The binder in this example covered a surface of MPT53, a soluble secreted antigen of Mycobacterium tuberculosis, made mostly of loops with short stretches of helix. Aromatic rings and prolines lay there alongside charged side chains and exposed backbone.

Target sequence: DERLQFTATTLSGAPFDGASLQGKPAVLWFWTPWCPFCNAEAPSLSQVAAANPAVTFVGIATRADVGAMQSFVSKYNLNFTNLNDADGVIWARYNVPWQPAFVFYRADGTSTFVNNPTAAMSQDELSGRVAALTS

Starting minibinder, 90 residues: SNLFHVSKSDSRKELKKKRKVYKEILLILFKAIASVNRRFVKVREAYKAGKITKKEKKKRFKKLEKIEKQIYAKVKIVLNALKKAEKLLQ

This is the structural model for those sequences.
Amino acid sequence: DERLQFTATTLSGAPFDGASLQGKPAVLWFWTPWCPFCNAEAPSLSQVAAANPAVTFVGIATRADVGAMQSFVSKYNLNFTNLNDADGVIWARYNVPWQPAFVFYRADGTSTFVNNPTAAMSQDELSGRVAALTS
Amino acid sequence: SNLFHVSKSDSRKELKKKRKVYKEILLILFKAIASVNRRFVKVREAYKAGKITKKEKKKRFKKLEKIEKQIYAKVKIVLNALKKAEKLLQ
């Protein structure tokens, strides 16, 4: 997938190569710290990511100071990689119109885009979509 | 009175009207969020094309961030009101 041909910096300052996700089940989660639906989803992301170590979770944060992004990650104990996309480069690459949004990658490179700005994705729906990535 | 005030004393007719209006307002607000996202892209593309400086990009991004925060503050108010109206209509 050409959209994965990007590089970025994690919120901890480490380099990240989007190409590392090629051929793997993965979840991209597009969020901002100010969004009430992103805040509502974050506990589910934490729990489902922990329950599914075979699936790589990558959060992609934008439109806030790095400190606010880091505070969000700490607040919800998000133990998966989160990228600093303050300039919106990755968001634009994926044509994300508004938050929150998800891209669910299967190992064969196919993906599903989910974007409902009016509601947080429930933990049950997230779990089901993640389980489908490894079946 | 406050348009977003929802009370147990509201009639069912009033609650249904408020619910409809709140859903319509939310649609407008979410379209406004999409518009802000498009403006962020345009600013980034202008910087990438050398048409604005890094300082101008930062200034414009900060302004758009403020607008986005203001829209989300209104979304929160309307969603809380809608949730209350729906609960009372159960």
């Amino acid at each position: 997938d050409e959209r994965l041909q990007f590089t970025a910096t994690t919120l901890s300052g480490a380099p990240f190569d989007g190409a590392s996700l090629q051929g793997k089940p993965a979840v991209l989660w597009f969020w901002t710290p100010w969004c009430p639906f992103c805040n509502a989803e974050a506990p589910s992301l934490s729990q489902v990511a922990a329950a599914n170590p075979a699936v790589t979770f990558v959060g992609i944060a934008t439109r806030a100071d790095v400190g606010a992004m880091q505070s969000f990650v700490s607040k919800y104990n998000l133990n998966f990689t989160n990228l600093n996309d303050a300039d919106g480069v990755i968001w634009a690459r994926y044509n994300v119109p508004w938050q929150p949004a998800f891209v669910f990658y299967r190992a064969d490179g196919t993906s599903t885009f989910v974007n409902n700005p009016t509601a947080a994705m429930s933990q049950d729906e997230l779990s089901g979509r993640v389980a489908a990535l490894t079946s | 009175s406050n348009l977003f005030h929802v009370s147990k004393s509201d009639s069912r007719k009033e609650l249904k009207k408020k619910r409809k209006v709140y859903k319509e307002i939310l649609l407008i607000l979410f379209k406004a969020i999409a518009s802000v996202n498009r403006r962020f892209v345009k600013v980034r593309e202008a910087y990438k094309a050398g048409k604005i400086t890094k300082k101008e990009k930062k200034k414009r991004f900060k302004k758009l961030e403020k607008i986005e925060k203001q829209i989300y503050a209104k979304v929160k108010i309307v969603l809380n009101a809608l949730k209350k109206a729906e609960k009372l209509l159960q």

All structures and effects on binding described here were computed, not measured. Each round changed the parent, meaning the best design so far.

Round 1 substituted F to H at position 30, and the variant came out far ahead in the prediction. The starting design had no reliable placement on the target, whereas H30, in the binder's first helix, now rested against target residues F37, W98 and P117. Histidine keeps a flat ring but is smaller than phenylalanine and can form hydrogen bonds, which may have suited a site where aromatic side chains met loop backbone. This variant became the parent.

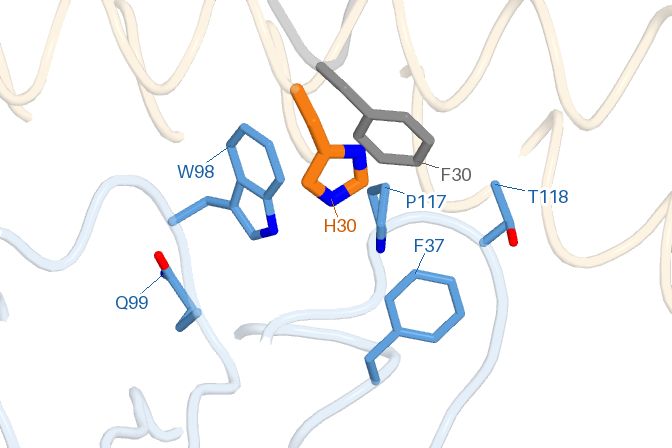
F to H at binder position 30 near target F37, W98 and P117, with the old side chain gray, the new one orange and target residues blue. The close-ups each come from a single predicted structure, whose polar contacts are dashed; only those that persist from model to model count as bonds in the text.

Round 2 combined R to K at position 60 with E to Q at position 65, for a predicted gain. Both lay in the second helix, where position 60 made no lasting target contact with either side chain. E65 had only grazed target R63, while the neutral Q65 packed against it. Binder N37 also settled against R63 and moved its hydrogen bond from the backbone of target P97 to that of V96, and binder F40 reached target D87. Closer packing around R63 was a plausible cause, although neither substitution was tested alone. Both were kept.

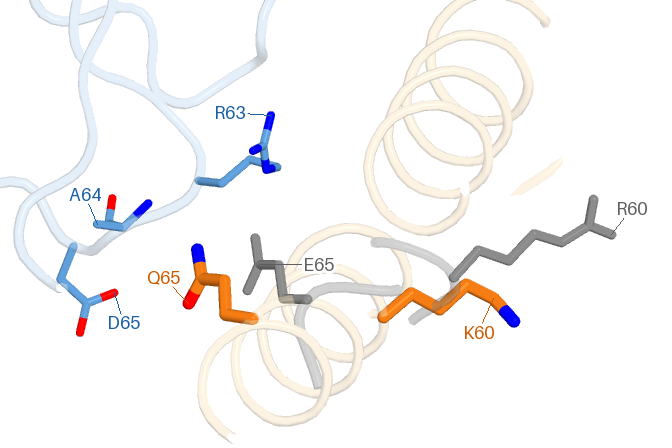
E to Q at position 65 and R to K at position 60, with target R63, A64 and D65.

In round 3, I to L at position 33 was predicted to weaken binding greatly. Either side chain lay against target W98 from the first helix, but the neighbors shifted. Although binder N37 gained packing on target P97, binder H30, A34 and F40 lost their respective contacts with target F37, P97 and D87. Leucine branches one carbon farther from the backbone than isoleucine, so a change of shape at equal size may have disturbed the seating of the helix. The parent retained I33.

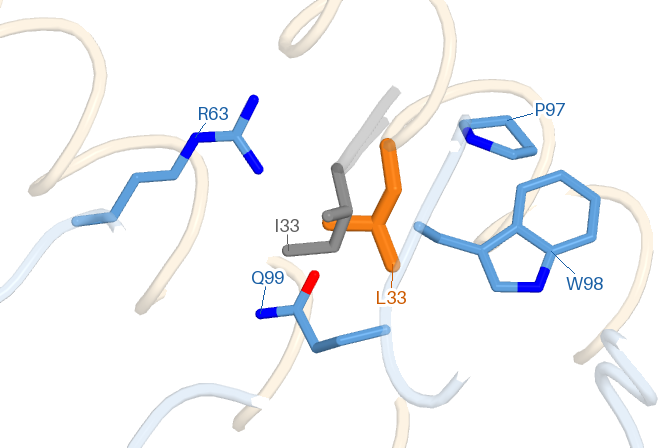
I to L at position 33, with target R63, P97, W98 and Q99.

Round 4 introduced K to L at position 76 and L to F at position 79, and the modelled interaction got stronger. In the second helix, L76 packed against target P36, which the lysine had only brushed. F79 spanned target P36, F37 and A40, where leucine had reached only F37. Binder L26 also met F37, while binder N37 returned its hydrogen bond to target P97 and stopped packing on R63, and binder H30 lost a hydrogen bond to target P117. Fuller burial of this nonpolar patch probably outweighed the losses. The pair was carried forward.

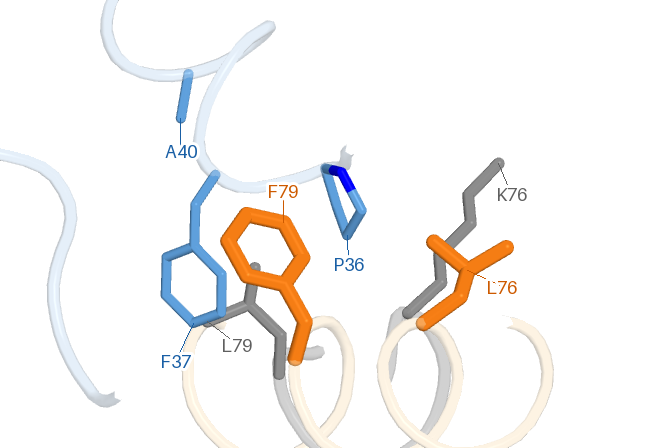
K to L at position 76 and L to F at position 79, with target P36, F37 and A40.

Round 5, F to Y at position 40, gave a predicted loss. Both rings packed on target R63 from the first helix. Nearby, binder R44 gained packing and a salt bridge with target D87, but gave up its hydrogen bond to the D87 backbone and its contact with target V89. Binder L27 also left target P117. The added hydroxyl found no hydrogen-bonding partner on the target and may simply have nudged the helix. F40 stayed.

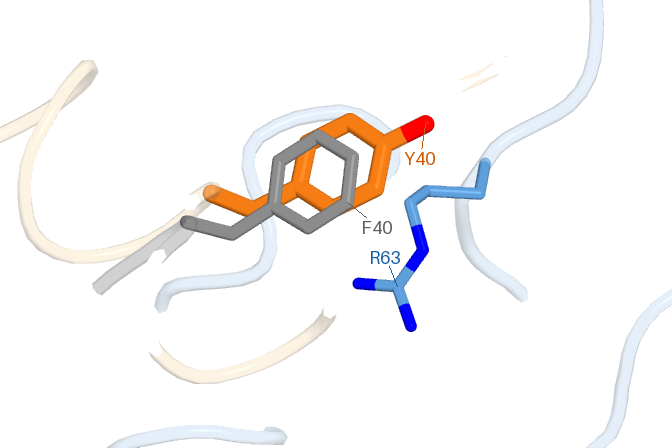
F to Y at position 40, beside target R63.

Round 6 paired V to I at position 41 with E to R at position 86 and came out behind in the prediction. Locally, both looked useful: I41 in the first helix packed on target A92, which valine had scarcely reached, and R86 in the second bonded to the backbone of target T118, where glutamate had made no stable contact. Elsewhere, binder K57 gained a salt bridge to target D87 and hydrogen bonds rearranged, but binder K23 and L26 lost their packing on target T118 and F37, respectively. That lost packing may have cost more than the new contacts supplied. The parent was unchanged.

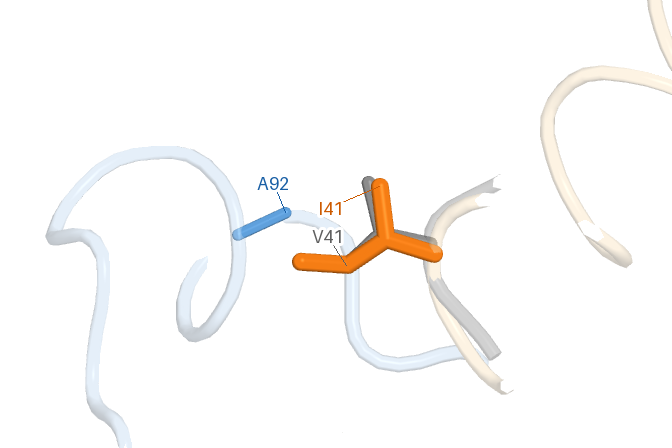
V to I at position 41, beside target A92.

With A to V at position 34 and Y to T at position 72, the round 7 variant was far less likely to bind, by the model. A34 in the first helix had fitted against target P97 and W98, but valine touched only P97. Y72 in the second helix had covered target W34 and C35 and hydrogen-bonded to Q99, whereas threonine kept only W34. Binder K23 and L26 lost packing as well. Crowding at position 34, reduced reach at position 72, or both could have been responsible, and neither substitution was kept.

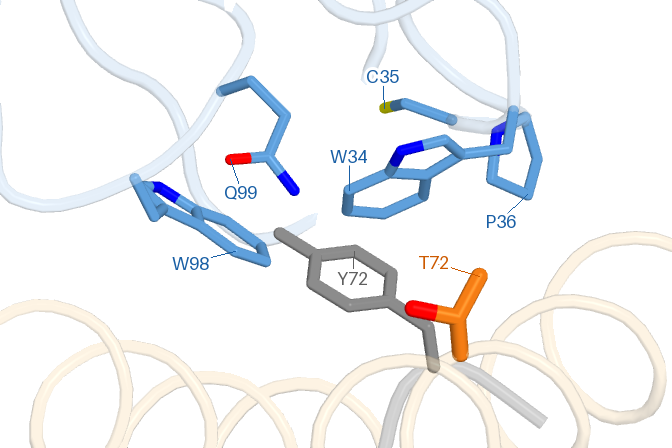
Y to T at position 72, with target W34, C35 and Q99.

Round 8 made N to D at position 37 and Y to A at position 72, with a large predicted loss. In the parent, N37 in the first helix had hydrogen-bonded to target R63 and the backbone of P97, and Y72 had engaged target W34, C35 and Q99. The variant could no longer be placed reliably. An aspartate side chain cannot donate a hydrogen bond to a backbone carbonyl, and alanine offers neither a ring nor a polar group, so either change might have undermined the interface. Both were discarded.

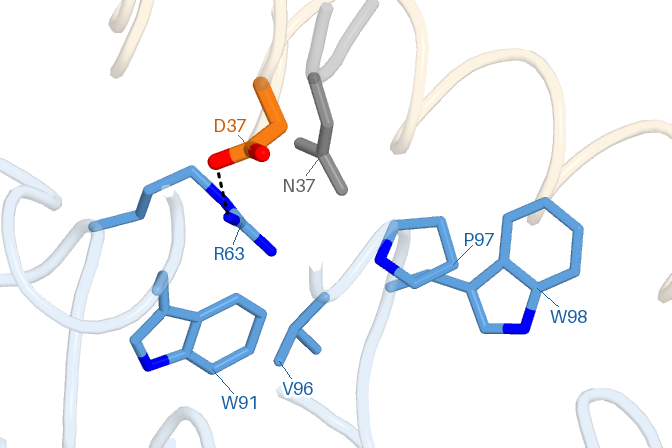
N to D at position 37, with target R63, V96 and P97.

In round 9, L to I at position 27 and H to F at position 30 made the modelled interaction much weaker. L27 in the first helix had packed on target P117 and T118, which I27 only skimmed. F30 lay against target F37 in addition to the W98 and P117 that histidine had touched, while binder L26 lost F37. Taken with round 1, this suggested that histidine offered something beyond ring packing, although the accompanying substitution prevented a clean assignment. The parent kept L27 and H30.

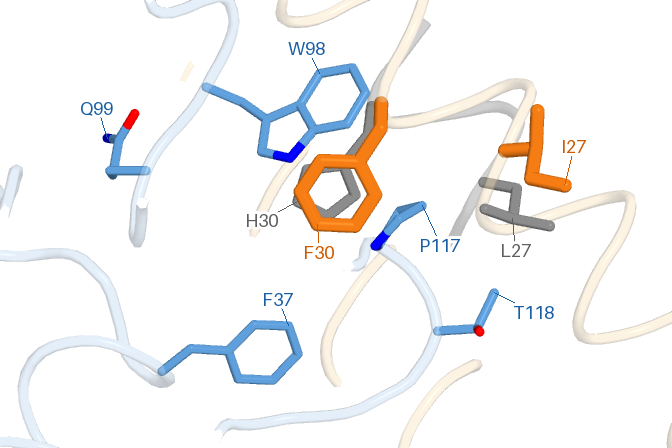
H to F at position 30 and L to I at position 27, with target F37, W98, P117 and T118.

Round 10 brought Y to N at position 72 and E to R at position 86, and came out slightly ahead in the prediction. N72 gave up tyrosine's contacts with target C35 and Q99, but still packed on W34 and added a hydrogen bond to its backbone. R86 again bonded to the backbone of target T118. Binder H30 regained its bond to target P117 and binder V75 met target P36, while binder R44 lost its bond to the target D87 backbone. A large ring was evidently dispensable at position 72, perhaps because the amide made a backbone bond not seen with threonine or alanine. Both substitutions entered the parent.

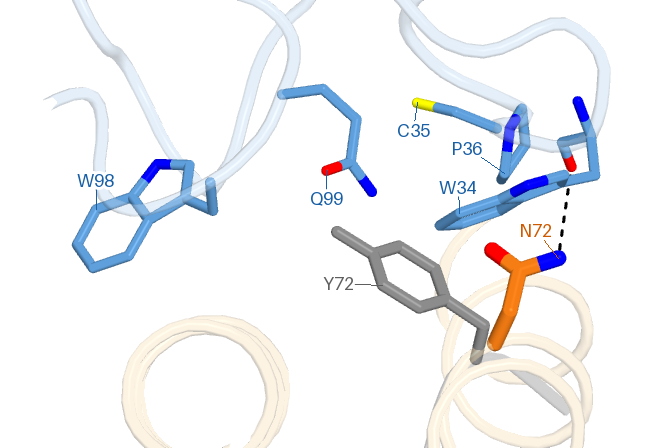
Y to N at position 72, with target W34, C35, P36 and Q99.

Round 11 tested I to M at position 33 with F to E at position 40, leaving predicted binding about the same. M33 packed on target W34 instead of W98, and E40 preserved the packing on target R63 while adding a salt bridge. Binder R44 gained hydrogen bonds to the backbone of target A86 and D87 but lost V89. The substitutions may each have been neutral, or a favorable charge pair may have offset a poorer fit. Neither was adopted.

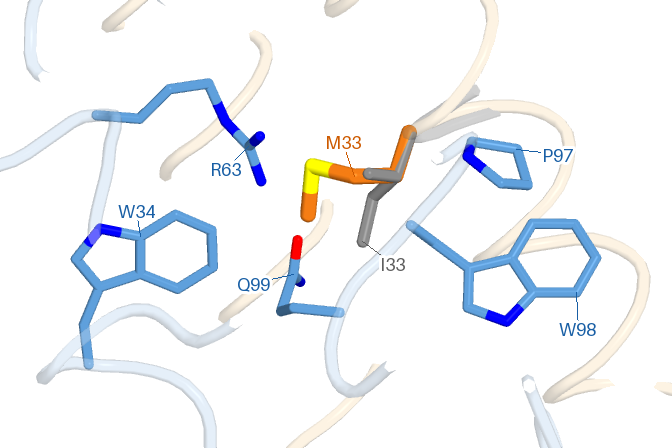
I to M at position 33, with target W34, R63 and W98.

In round 12, V to I at position 41 alone was predicted to strengthen binding slightly. The extra carbon turned a glancing contact with target A92 into packing, and binder R44 recovered its hydrogen bond to the target D87 backbone. Isoleucine probably filled a small gap, and it was kept. The parent now held both I41 and R86, the pair that had fallen behind in round 6 when position 72 was tyrosine, suggesting that their effect depended on the surrounding sequence.

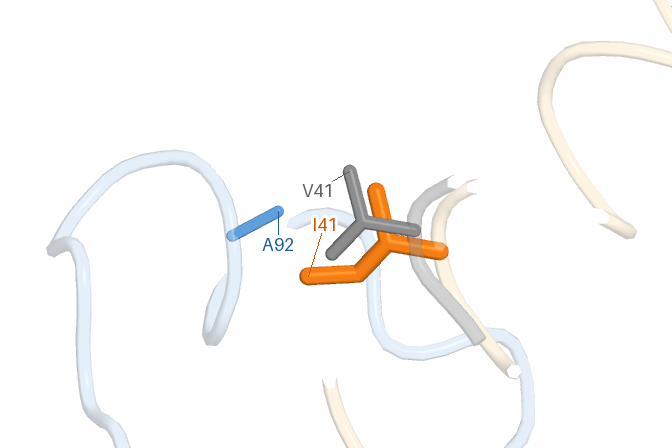
V to I at position 41, next to target A92.

Round 13 made L to I at position 27 alone, and the variant ran about level with the parent in the prediction. Packing moved from target P117 to T118, and binder H30 lost its hydrogen bond to the P117 backbone. This tolerance pointed to the removal of H30 as the likelier cause of the loss in round 9, though the parents differed. L27 remained.

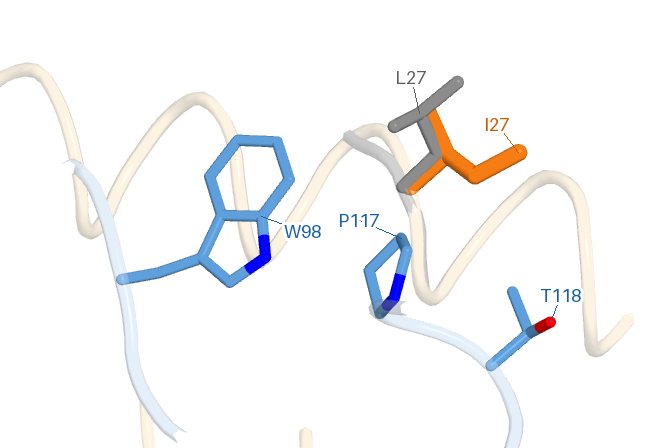
L to I at position 27, with target W98, P117 and T118.

Round 14 joined D to E at position 10 with I to E at position 67, for a slight predicted gain. Neither position 10, in a loop, nor position 67, in the second helix, had a persistent contact with the target before or after, so the contacts did not explain the result. Both substitutions were kept.

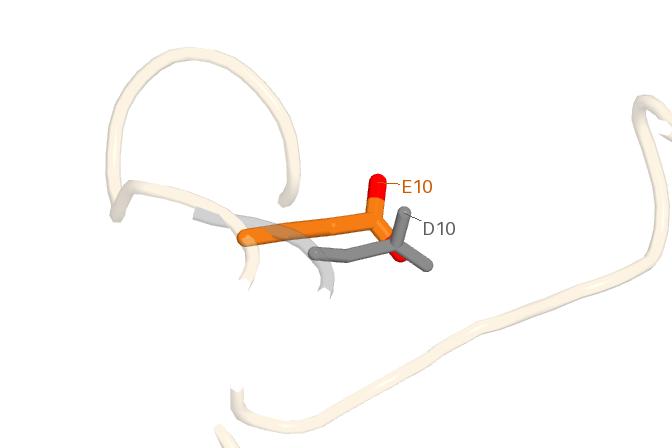
D to E at position 10, with no target residue near enough to be drawn.

The round 14 variant was the best overall, far ahead of the starting design in the prediction and with a confidently modelled interface. It carried E10, H30, I41, K60, Q65, E67, N72, L76, F79 and R86.

Final sequence: SNLFHVSKSESRKELKKKRKVYKEILLILHKAIASVNRRFIKVREAYKAGKITKKEKKKKFKKLQKEEKQINAKVLIVFNALKKARKLLQ

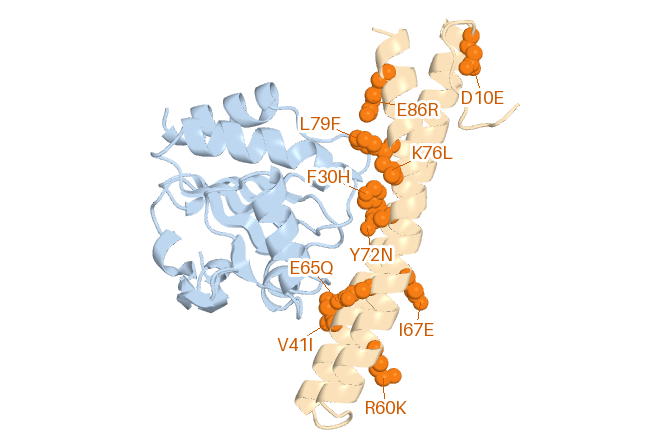
The final complex, with the target pale blue, the binder pale orange and side chains that differ from the start as orange spheres.

The predictions favored two helices that covered the target's rings and prolines while offering polar partners to its loops. Nonpolar L26, V75, L76 and F79 buried the target patch formed by P36, F37 and A40. Histidine at position 30 sat among target F37, W98 and P117, with isoleucine at 33 on W98, a small alanine at 34 on P97 and isoleucine at 41 on A92. Binder N37, F40, Q65 and the acidic E68 surrounded target R63, and N37 also bonded to loop backbone. Basic R44 and K57 engaged target D87, R86 reached the backbone of target T118, and a compact amide at 72 lay against target W34 and P36.

The predictions disfavored phenylalanine at 30, leucine at 33 and tyrosine at 40, as well as valine at 34 paired with threonine at 72, and aspartate at 37 paired with alanine at 72. They generally favored added contacts that left the first helix seated against target F37 and the loop bearing P117 and T118.